# Fitting a minibinder to a strand edge and a greasy loop

An exposed β-strand edge offers backbone hydrogen bonds, but water can make those too, so a binder generally needs well-fitted side chains as well. The site considered here, on a UbiC transcription regulator-associated domain-containing protein from Streptomyces, sets a highly charged strand beside a loop rich in leucine, valine and glycine. A 73-residue minibinder has to suit both kinds of chemistry.

Target sequence: MVRSSARERPDGSPFRADMKAVGRQGDWESRSDAKVPAPADIAARLGIAEGELCVRTTYEFLSDGRPVQLSTSWEPYDLTAGTLVVLPEGGPHAGAGVVHRMAAIGVTVSHAVEQPEPRQATAEEASILGIQKAALVTHIRRTYYSDQGRPVETADIVVPAAHCEIVYEIPINRQWLCP

Starting binder: MKYDEEIEVTYTFEYDPDIDDLSDLDFLKRLTKDYFGFDDVDFDLDDIISNRLVTIGGIRYYELDVKIRYKKN

Structure prediction before any mutation:
């Protein structure tokens, strides 16, 4: 699986698009908890107070029925409360992903920041992913930002390092050549 | 007064995406009403405490944990 900036799409799940690109069927299992107090690190990523309520969703992403990616997603509850997108995998926009769901309530997501970090899998991660205990994973902290600079969702994404290539496309600014 | 009591309920049902519209709040209300045998049920998406989408033995299930207002038969 290749993870790159091109995976963001206006009309659907980035994971389903990634799987389709390699001839696989993407699906997922999820659990959402609607009013979970933000831990300190999540609150810092979201620019909210520790203990402020979030919608937390855990995912097991499936390739042809087998778990290949884990994710825990956090959204400020106040952002989506009272809307049809308050539960990511409930309501009329279930399965559409963060960018599309936020657009449905008038919140334009302008960019994401990803911070990949190699580490060993936990015992639980290894069991779910079907990899060796303490095998290498890529742990990605991802935050989506609105066009007003607000963090709207932050996630911890875990993929086996052997199954994921991360590709950067780095534009070279022509102004460096000529002031 | 339309509703007698308010209670939190949790239940799981087999999910078929070709038949069951999990985005349809009226569908979820009917399912909850029929599952527990109430005369009428009301809630909105903000009353959902948690949900799960899970596959066990090749069968898809949806688990709903929701605070409802209901009227007994």

All structures and binding effects described here are computed predictions, not measurements.

At the start, Ile49, Asn51 and Leu53 in the binder's third strand pair backbone to backbone with target Ala34, Ser32 and Ser30. Binder Ser23, Leu45, Asp46 and Ile48 meet the target loop. Each design is made from the template, meaning the best design so far, and compared with it. Residues belong to the binder unless identified as the target's.

## 1. Leu45 to Gln and Ile49 to Phe

The predicted interaction made by this variant loses strength against the template. Leu45, in a loop, rests on target Leu84, while Ile49 pairs with target Ala34. The variant cannot be placed reliably. Glutamine may weaken a hydrophobic contact, or phenylalanine may crowd the strand, but their effects cannot be separated. Neither is kept.

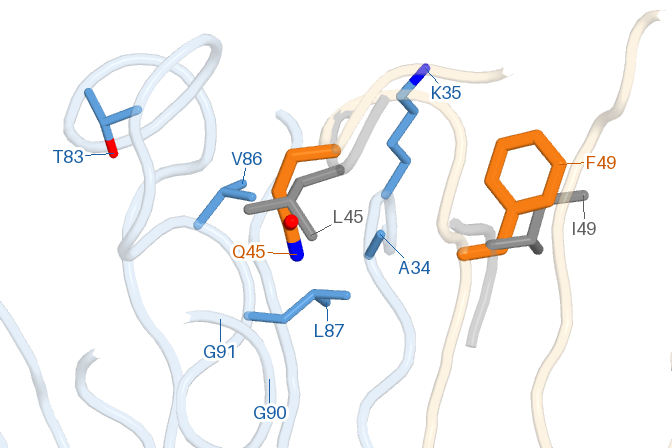
Leu45 to Gln and Ile49 to Phe, laid onto the earlier pose near target Ala34, Lys35, Thr83 and Leu87, with old side chains gray, new ones orange and target residues blue. The close-ups each come from a single predicted structure, whose polar contacts are dashed; the text goes by what most predictions agree on, which may be fewer bonds.

## 2. Arg52 to Asp

This substitution renders the binder far less potent in the prediction and is dropped. Arg52, on the third strand, lies against target Arg31 despite their shared positive charge. An acid looks like the natural remedy, yet no dependable binding arrangement emerges. Aspartate's short reach and poor strand-forming tendency may outweigh its charge.

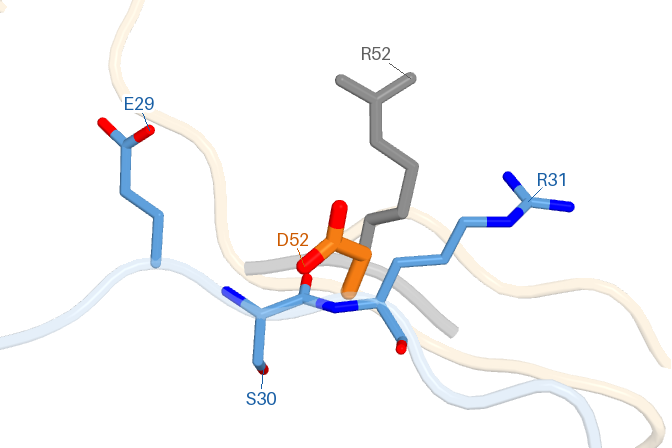
Arg52 to Asp, laid onto the earlier pose beside target Glu29, Ser30 and Arg31.

## 3. Asp46 to Leu and Asn51 to Gln

This pair is worth a look, because it greatly impairs predicted binding. Loop residue Asp46 hydrogen-bonds to the backbone of target Gly82, and Asn51 pairs with target Ser32. Removing a polar group or lengthening the amide could disturb this junction, though the variant's placement is too uncertain to tell. The template stands.

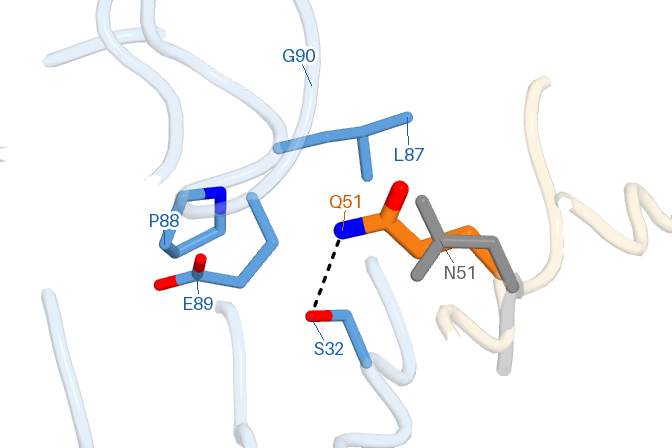
Asn51 to Gln, with target Ser32, Leu87, Pro88, Glu89 and Gly90.

## 4. Ser23 to Leu and Asp46 to Trp

Taken together, these substitutions appear to disfavor binding in the model, and both are discarded. Ser23 sits against target Gly91 and Pro92, and Asp46 bonds to target Gly82. Both loop positions become larger and greasier, which may suit them poorly, but the new contacts cannot be determined.

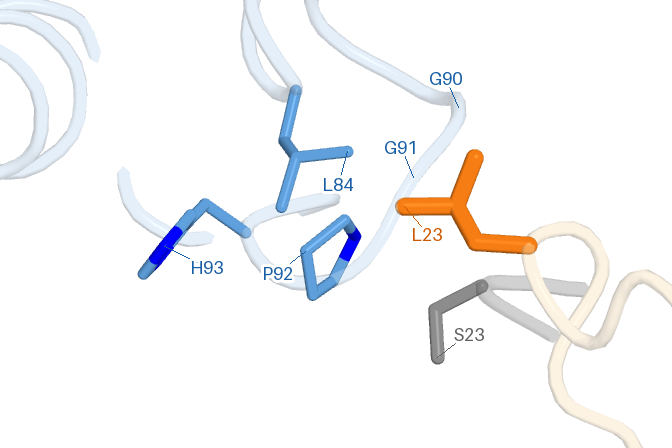
Ser23 to Leu, laid onto the earlier pose near target Leu84, Gly91 and Pro92.

## 5. Pro17 to Glu

Placed in the template, this substitution produces a large favorable shift in predicted binding. The loop proline has no lasting target contact, whereas glutamate forms a salt bridge with target Arg16. The new charge pair probably helps, and releasing proline's backbone constraint may contribute. This design becomes the template.

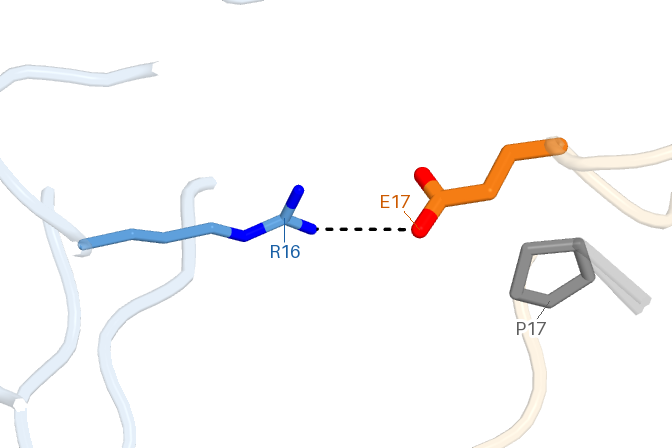
Pro17 to Glu, with target Arg16.

## 6. Val54 to Ser

The modelled interaction gains strength with this substitution, which is carried forward. Val54, on the third strand, presses against target Glu29, while serine only grazes it. A small hydroxyl may be a better neighbor for a carboxylate than valine's methyl groups. A like-charge approach between binder Arg60 and target Arg16 also disappears.

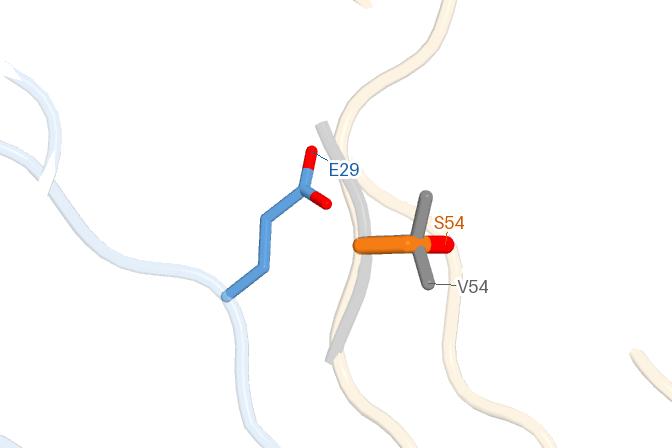
Val54 to Ser, with target Glu29.

## 7. Asp20 to Val

Valine here renders the binder much less potent in the prediction, so the template is unchanged. Neither residue at this loop position holds a target contact. Elsewhere, Arg60 again approaches target Arg16, and Asp46 leaves target Ala81. The effect may be indirect, and these contacts do not readily explain its size.

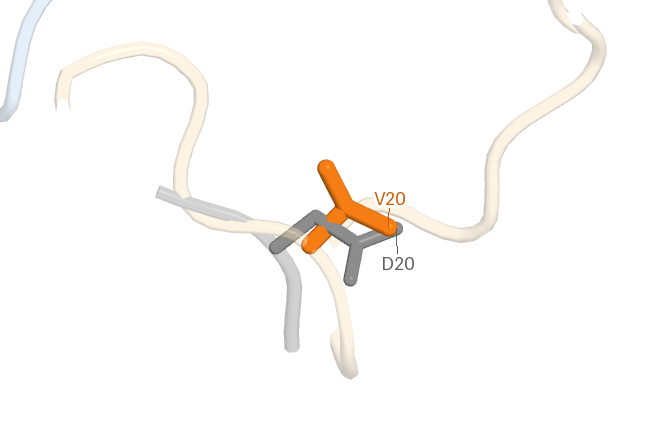
Asp20 to Val, with no target residue close enough to draw.

## 8. Tyr11 to Phe, Leu22 to Tyr and Arg52 to Glu

This combination merits a look, because it improves predicted binding. Leu22, in a loop, touches only target Gly90. Tyrosine spreads across target Leu84, Val86, Leu87, Gly90 and Gly91, and hydrogen-bonds to the backbone of target Leu84, Leu87 and Gly90. A ring with a polar tip suits a greasy loop with exposed peptide groups.

Glu52 forms a salt bridge with target Arg31, while position 11, on the first strand, stays out of contact. The binder also shifts: Asp21 gains a bond to the backbone of target Gly91 and Leu45 reaches target Gly82 and Thr83, while Ser23 and Thr55 lose backbone bonds. No single substitution can take the credit, and all three enter the template.

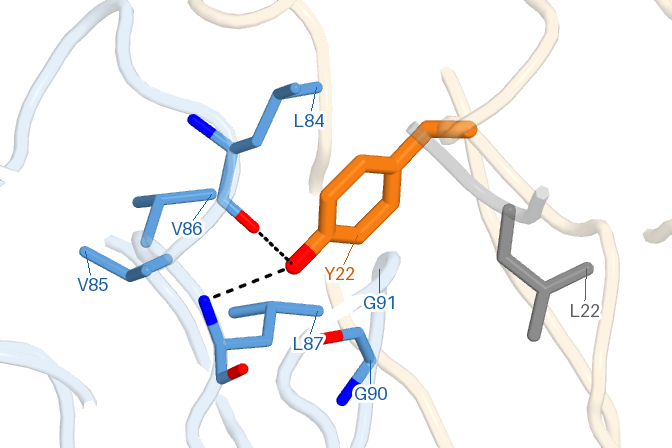
Leu22 to Tyr, with the old binder laid onto the new pose near target Leu84, Val86, Leu87, Gly90 and Gly91.

## 9. Tyr22 to Asp

Taken on its own, this substitution appears to strongly disfavor computed binding and is rejected. Aspartate retains none of tyrosine's packing or hydrogen bonds with the target loop, and neighboring Asp21 loses its bond to target Gly91. A short, charged side chain seems unable to cover this surface, which supports an anchoring role for the ring.

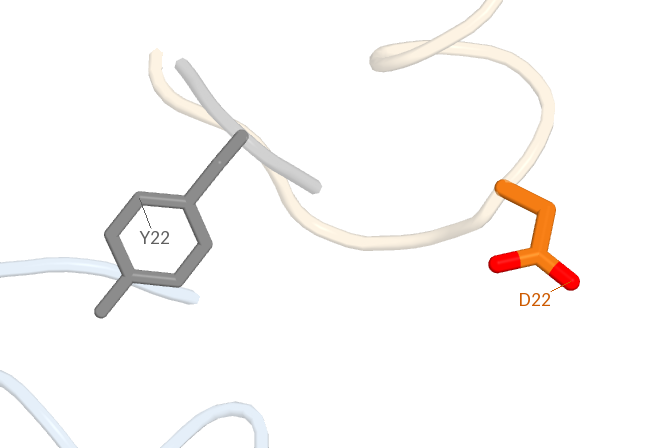
Tyr22 to Asp, with the old binder laid onto the new pose and no target residue near enough to draw.

## 10. Leu45 to Phe

In the template, this substitution shifts predicted binding sharply for the worse. Phenylalanine touches target Gly82, Thr83 and Leu84, just as leucine does. However, Tyr22 loses its hold on target Leu84, and Asp21 its bond to target Gly91. The larger ring may displace the neighboring binder loop, so leucine stays.

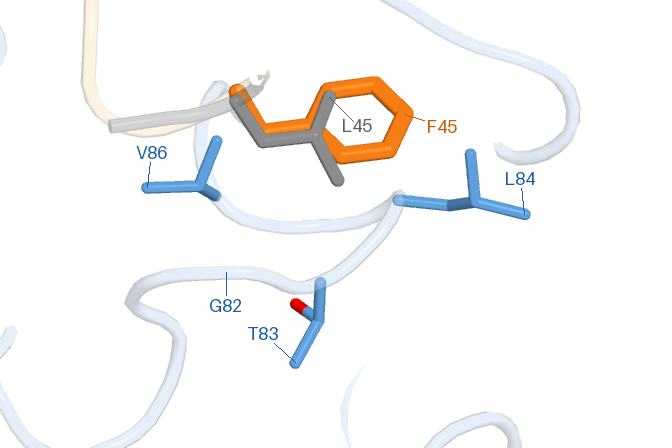
Leu45 to Phe, with target Gly82, Thr83, Leu84 and Val86.

## 11. Asp20 to Val and Glu52 to Arg

The predicted interaction made by this variant gains strength over the template, and both substitutions are kept. Position 20 still has no stable target contact. Arg52 keeps the packing against target Arg31 but trades a salt bridge for like charges. Thr55 regains its backbone bond to target Glu29 and Arg60 bonds to the backbone of target Trp28, while Ser54 loses contacts with target Glu29 and Thr55 with target Asp27.

The contacts give no clear explanation. Val20 alone fares badly in design 7, so its effect probably depends on the surrounding sequence.

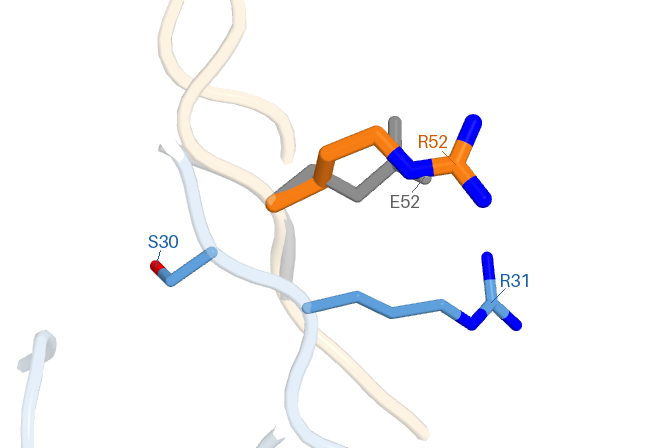
Glu52 to Arg, with target Ser30 and Arg31.

## 12. Asp40 to Glu

This substitution leaves the binder's predicted potency about the same. Neither acid at this second-strand position engages the target, and the charge is conserved, so the extra methylene plausibly matters little. The template retains Asp40.

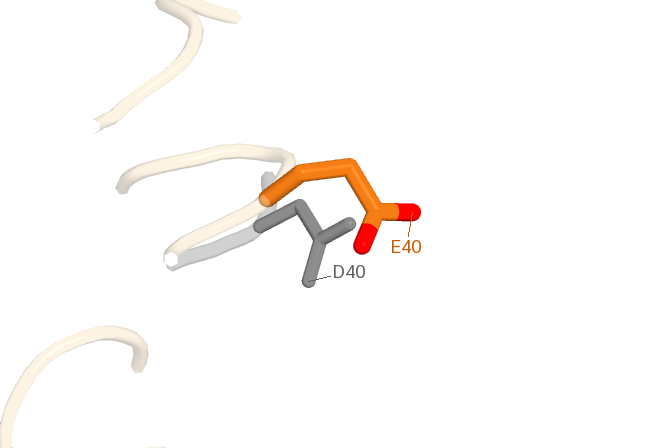
Asp40 to Glu, with no target residue within drawing range.

## 13. Phe38 to Tyr

This substitution deserves attention, because it severely impairs modelled binding. Neither ring at this loop position keeps contact with the target, yet Tyr22 stops packing against target Leu84 and Val86, and Asp21 releases target Gly91. The added hydroxyl may disturb the binder's own packing and so move its contact loop. Phenylalanine remains.

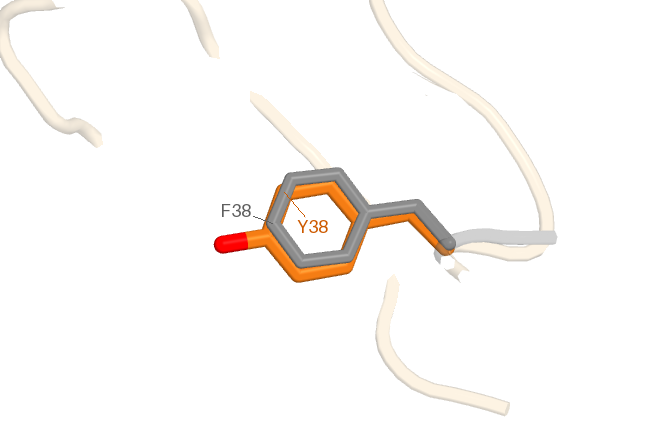
Phe38 to Tyr, with no target residue close enough to show.

## 14. Ser23 to Phe and Asn51 to Ser

Taken as a pair, these substitutions appear to disfavor predicted binding, and neither is adopted. Phe23 rests on target Leu84 and Gly91, which serine only brushes, but Tyr22 loses target Leu84 and Val86, and Asp21 loses its bond. Ser51 keeps the backbone pairing while giving up asparagine's additional bond to target Ser32 and its packing against target Leu87. Competition between the rings or the shorter side chain at 51 could be responsible.

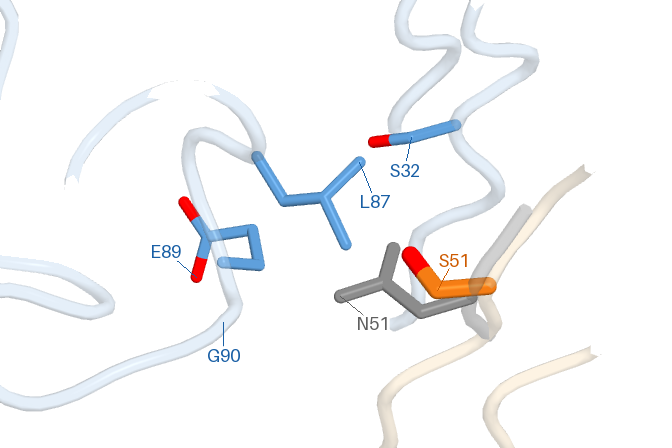
Asn51 to Ser, with target Ser32, Leu87, Glu89 and Gly90.

## 15. Asp21 to Leu

Introduced into the template, leucine causes a large unfavorable shift in computed binding. The hydrogen bond to the backbone of target Gly91 vanishes, and leucine finds no replacement contact. Tyr22 also loses packing against target Val86 and its bond to target Gly90. Aspartate probably helps seat this loop, and it is retained.

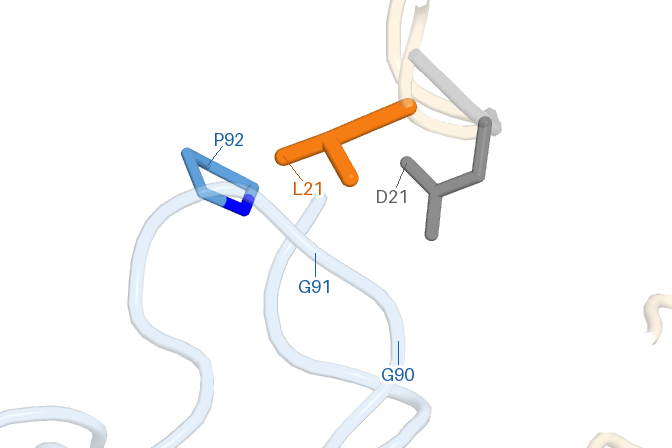
Asp21 to Leu, with target Gly90, Gly91 and Pro92.

## 16. Leu45 to Ala

The predicted interaction loses much of its strength against the template, which stays in place. Leucine spans target Gly82, Thr83 and Leu84, but alanine reaches only the first. Asp21 and Tyr22 lose contacts too. Alongside the phenylalanine result, this suggests a space fitted to a medium-sized hydrophobic side chain.

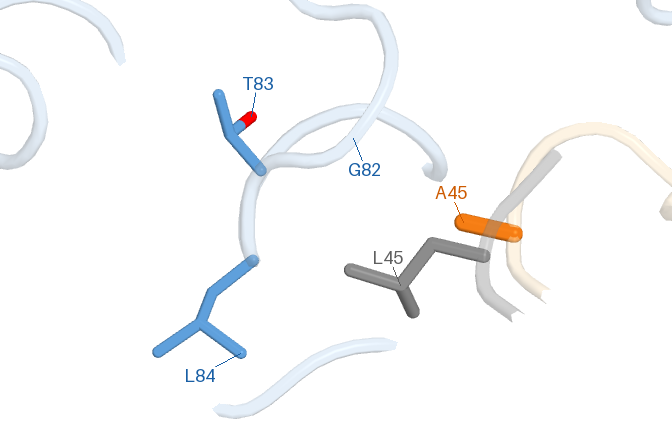
Leu45 to Ala, with target Gly82, Thr83 and Leu84.

## 17. Glu8 to Tyr, Tyr22 to Val and Ser54 to Gln

These substitutions render the binder far less potent in the model and are set aside. Val22 touches only target Gly90, forfeiting tyrosine's broad coverage and hydrogen bonds. Gln54 gains packing and a hydrogen bond with target Glu29, while position 8, on the first strand, remains out of contact. Losing the ring is a likely cause given design 9, although it is not isolated here.

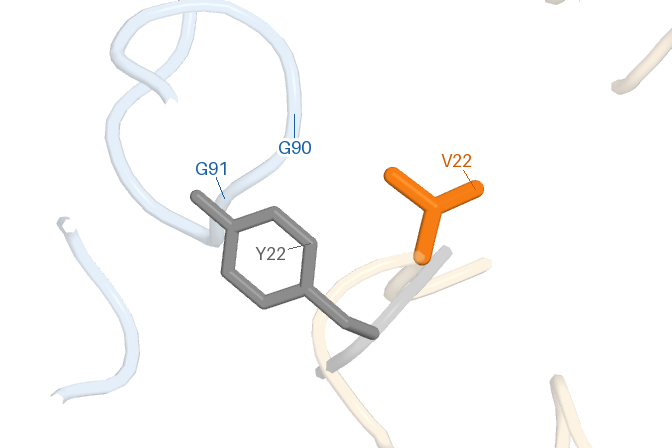
Tyr22 to Val, with the old binder laid onto the new pose beside target Gly90 and Gly91.

## 18. Asp21 to Ala, Arg52 to Glu and Arg60 to Glu

This set is worth examining, because it greatly impairs predicted binding. Glu52 restores the salt bridge with target Arg31, but Ala21 lacks the bond to target Gly91. On the fourth strand, Glu60 loses arginine's salt bridge with target Asp27 and its bond to target Trp28. Those losses plausibly outweigh the new charge pair, though their shares are unknown. None of the three is kept.

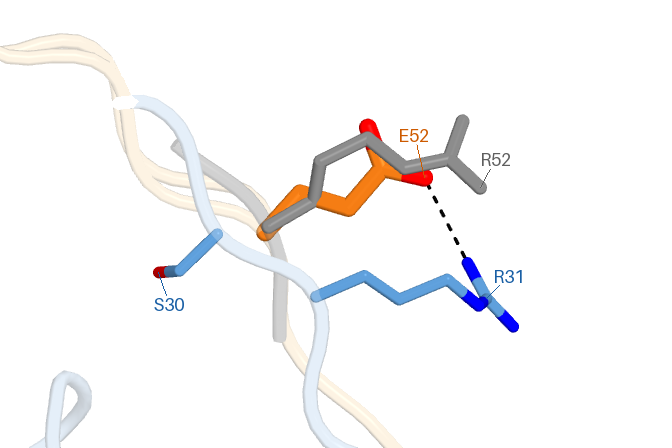
Arg52 to Glu, with target Ser30 and Arg31.

## What the target asks of a binder

Design 11 is the best overall, with a confidently modelled interface and far better predicted binding than the start. It carries Tyr11 to Phe, Pro17 to Glu, Asp20 to Val, Leu22 to Tyr and Val54 to Ser.

Final binder: MKYDEEIEVTFTFEYDEDIVDYSDLDFLKRLTKDYFGFDDVDFDLDDIISNRLSTIGGIRYYELDVKIRYKKN

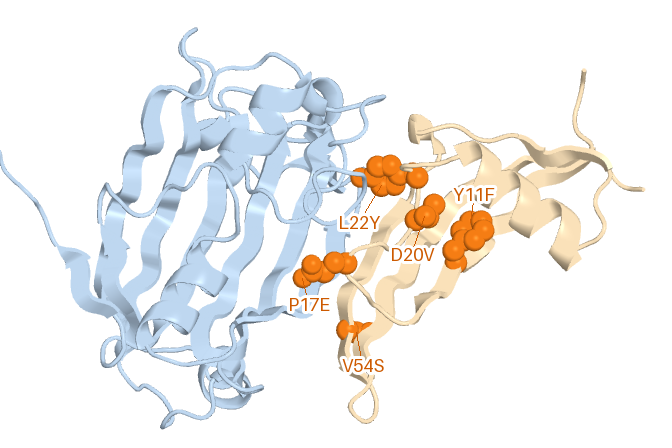
The whole final complex, with the target pale blue, the binder pale orange and side chains that differ from the start as orange spheres.

Along the target strand, the predictions favor backbone pairing through binder positions 49, 51 and 53, with asparagine at 51, a small polar residue at 54 and arginine at 60 facing target Asp27. Glutamate is favored over proline at 17, although its bridge to target Arg16 is not among the final contacts. Position 52 accommodates a long side chain, arginine or glutamate, so charge alone is a poor guide there.

At the target loop, they favor tyrosine at 22 for packing and backbone hydrogen bonds, aspartates at 21 and 46 as polar partners, and leucine at 45, with phenylalanine preserved at 38 outside the interface. They argue against small side chains at 22, nonpolar replacements at 21, a much larger or smaller residue at 45, a hydroxyl on the ring at 38, and aspartate at 52.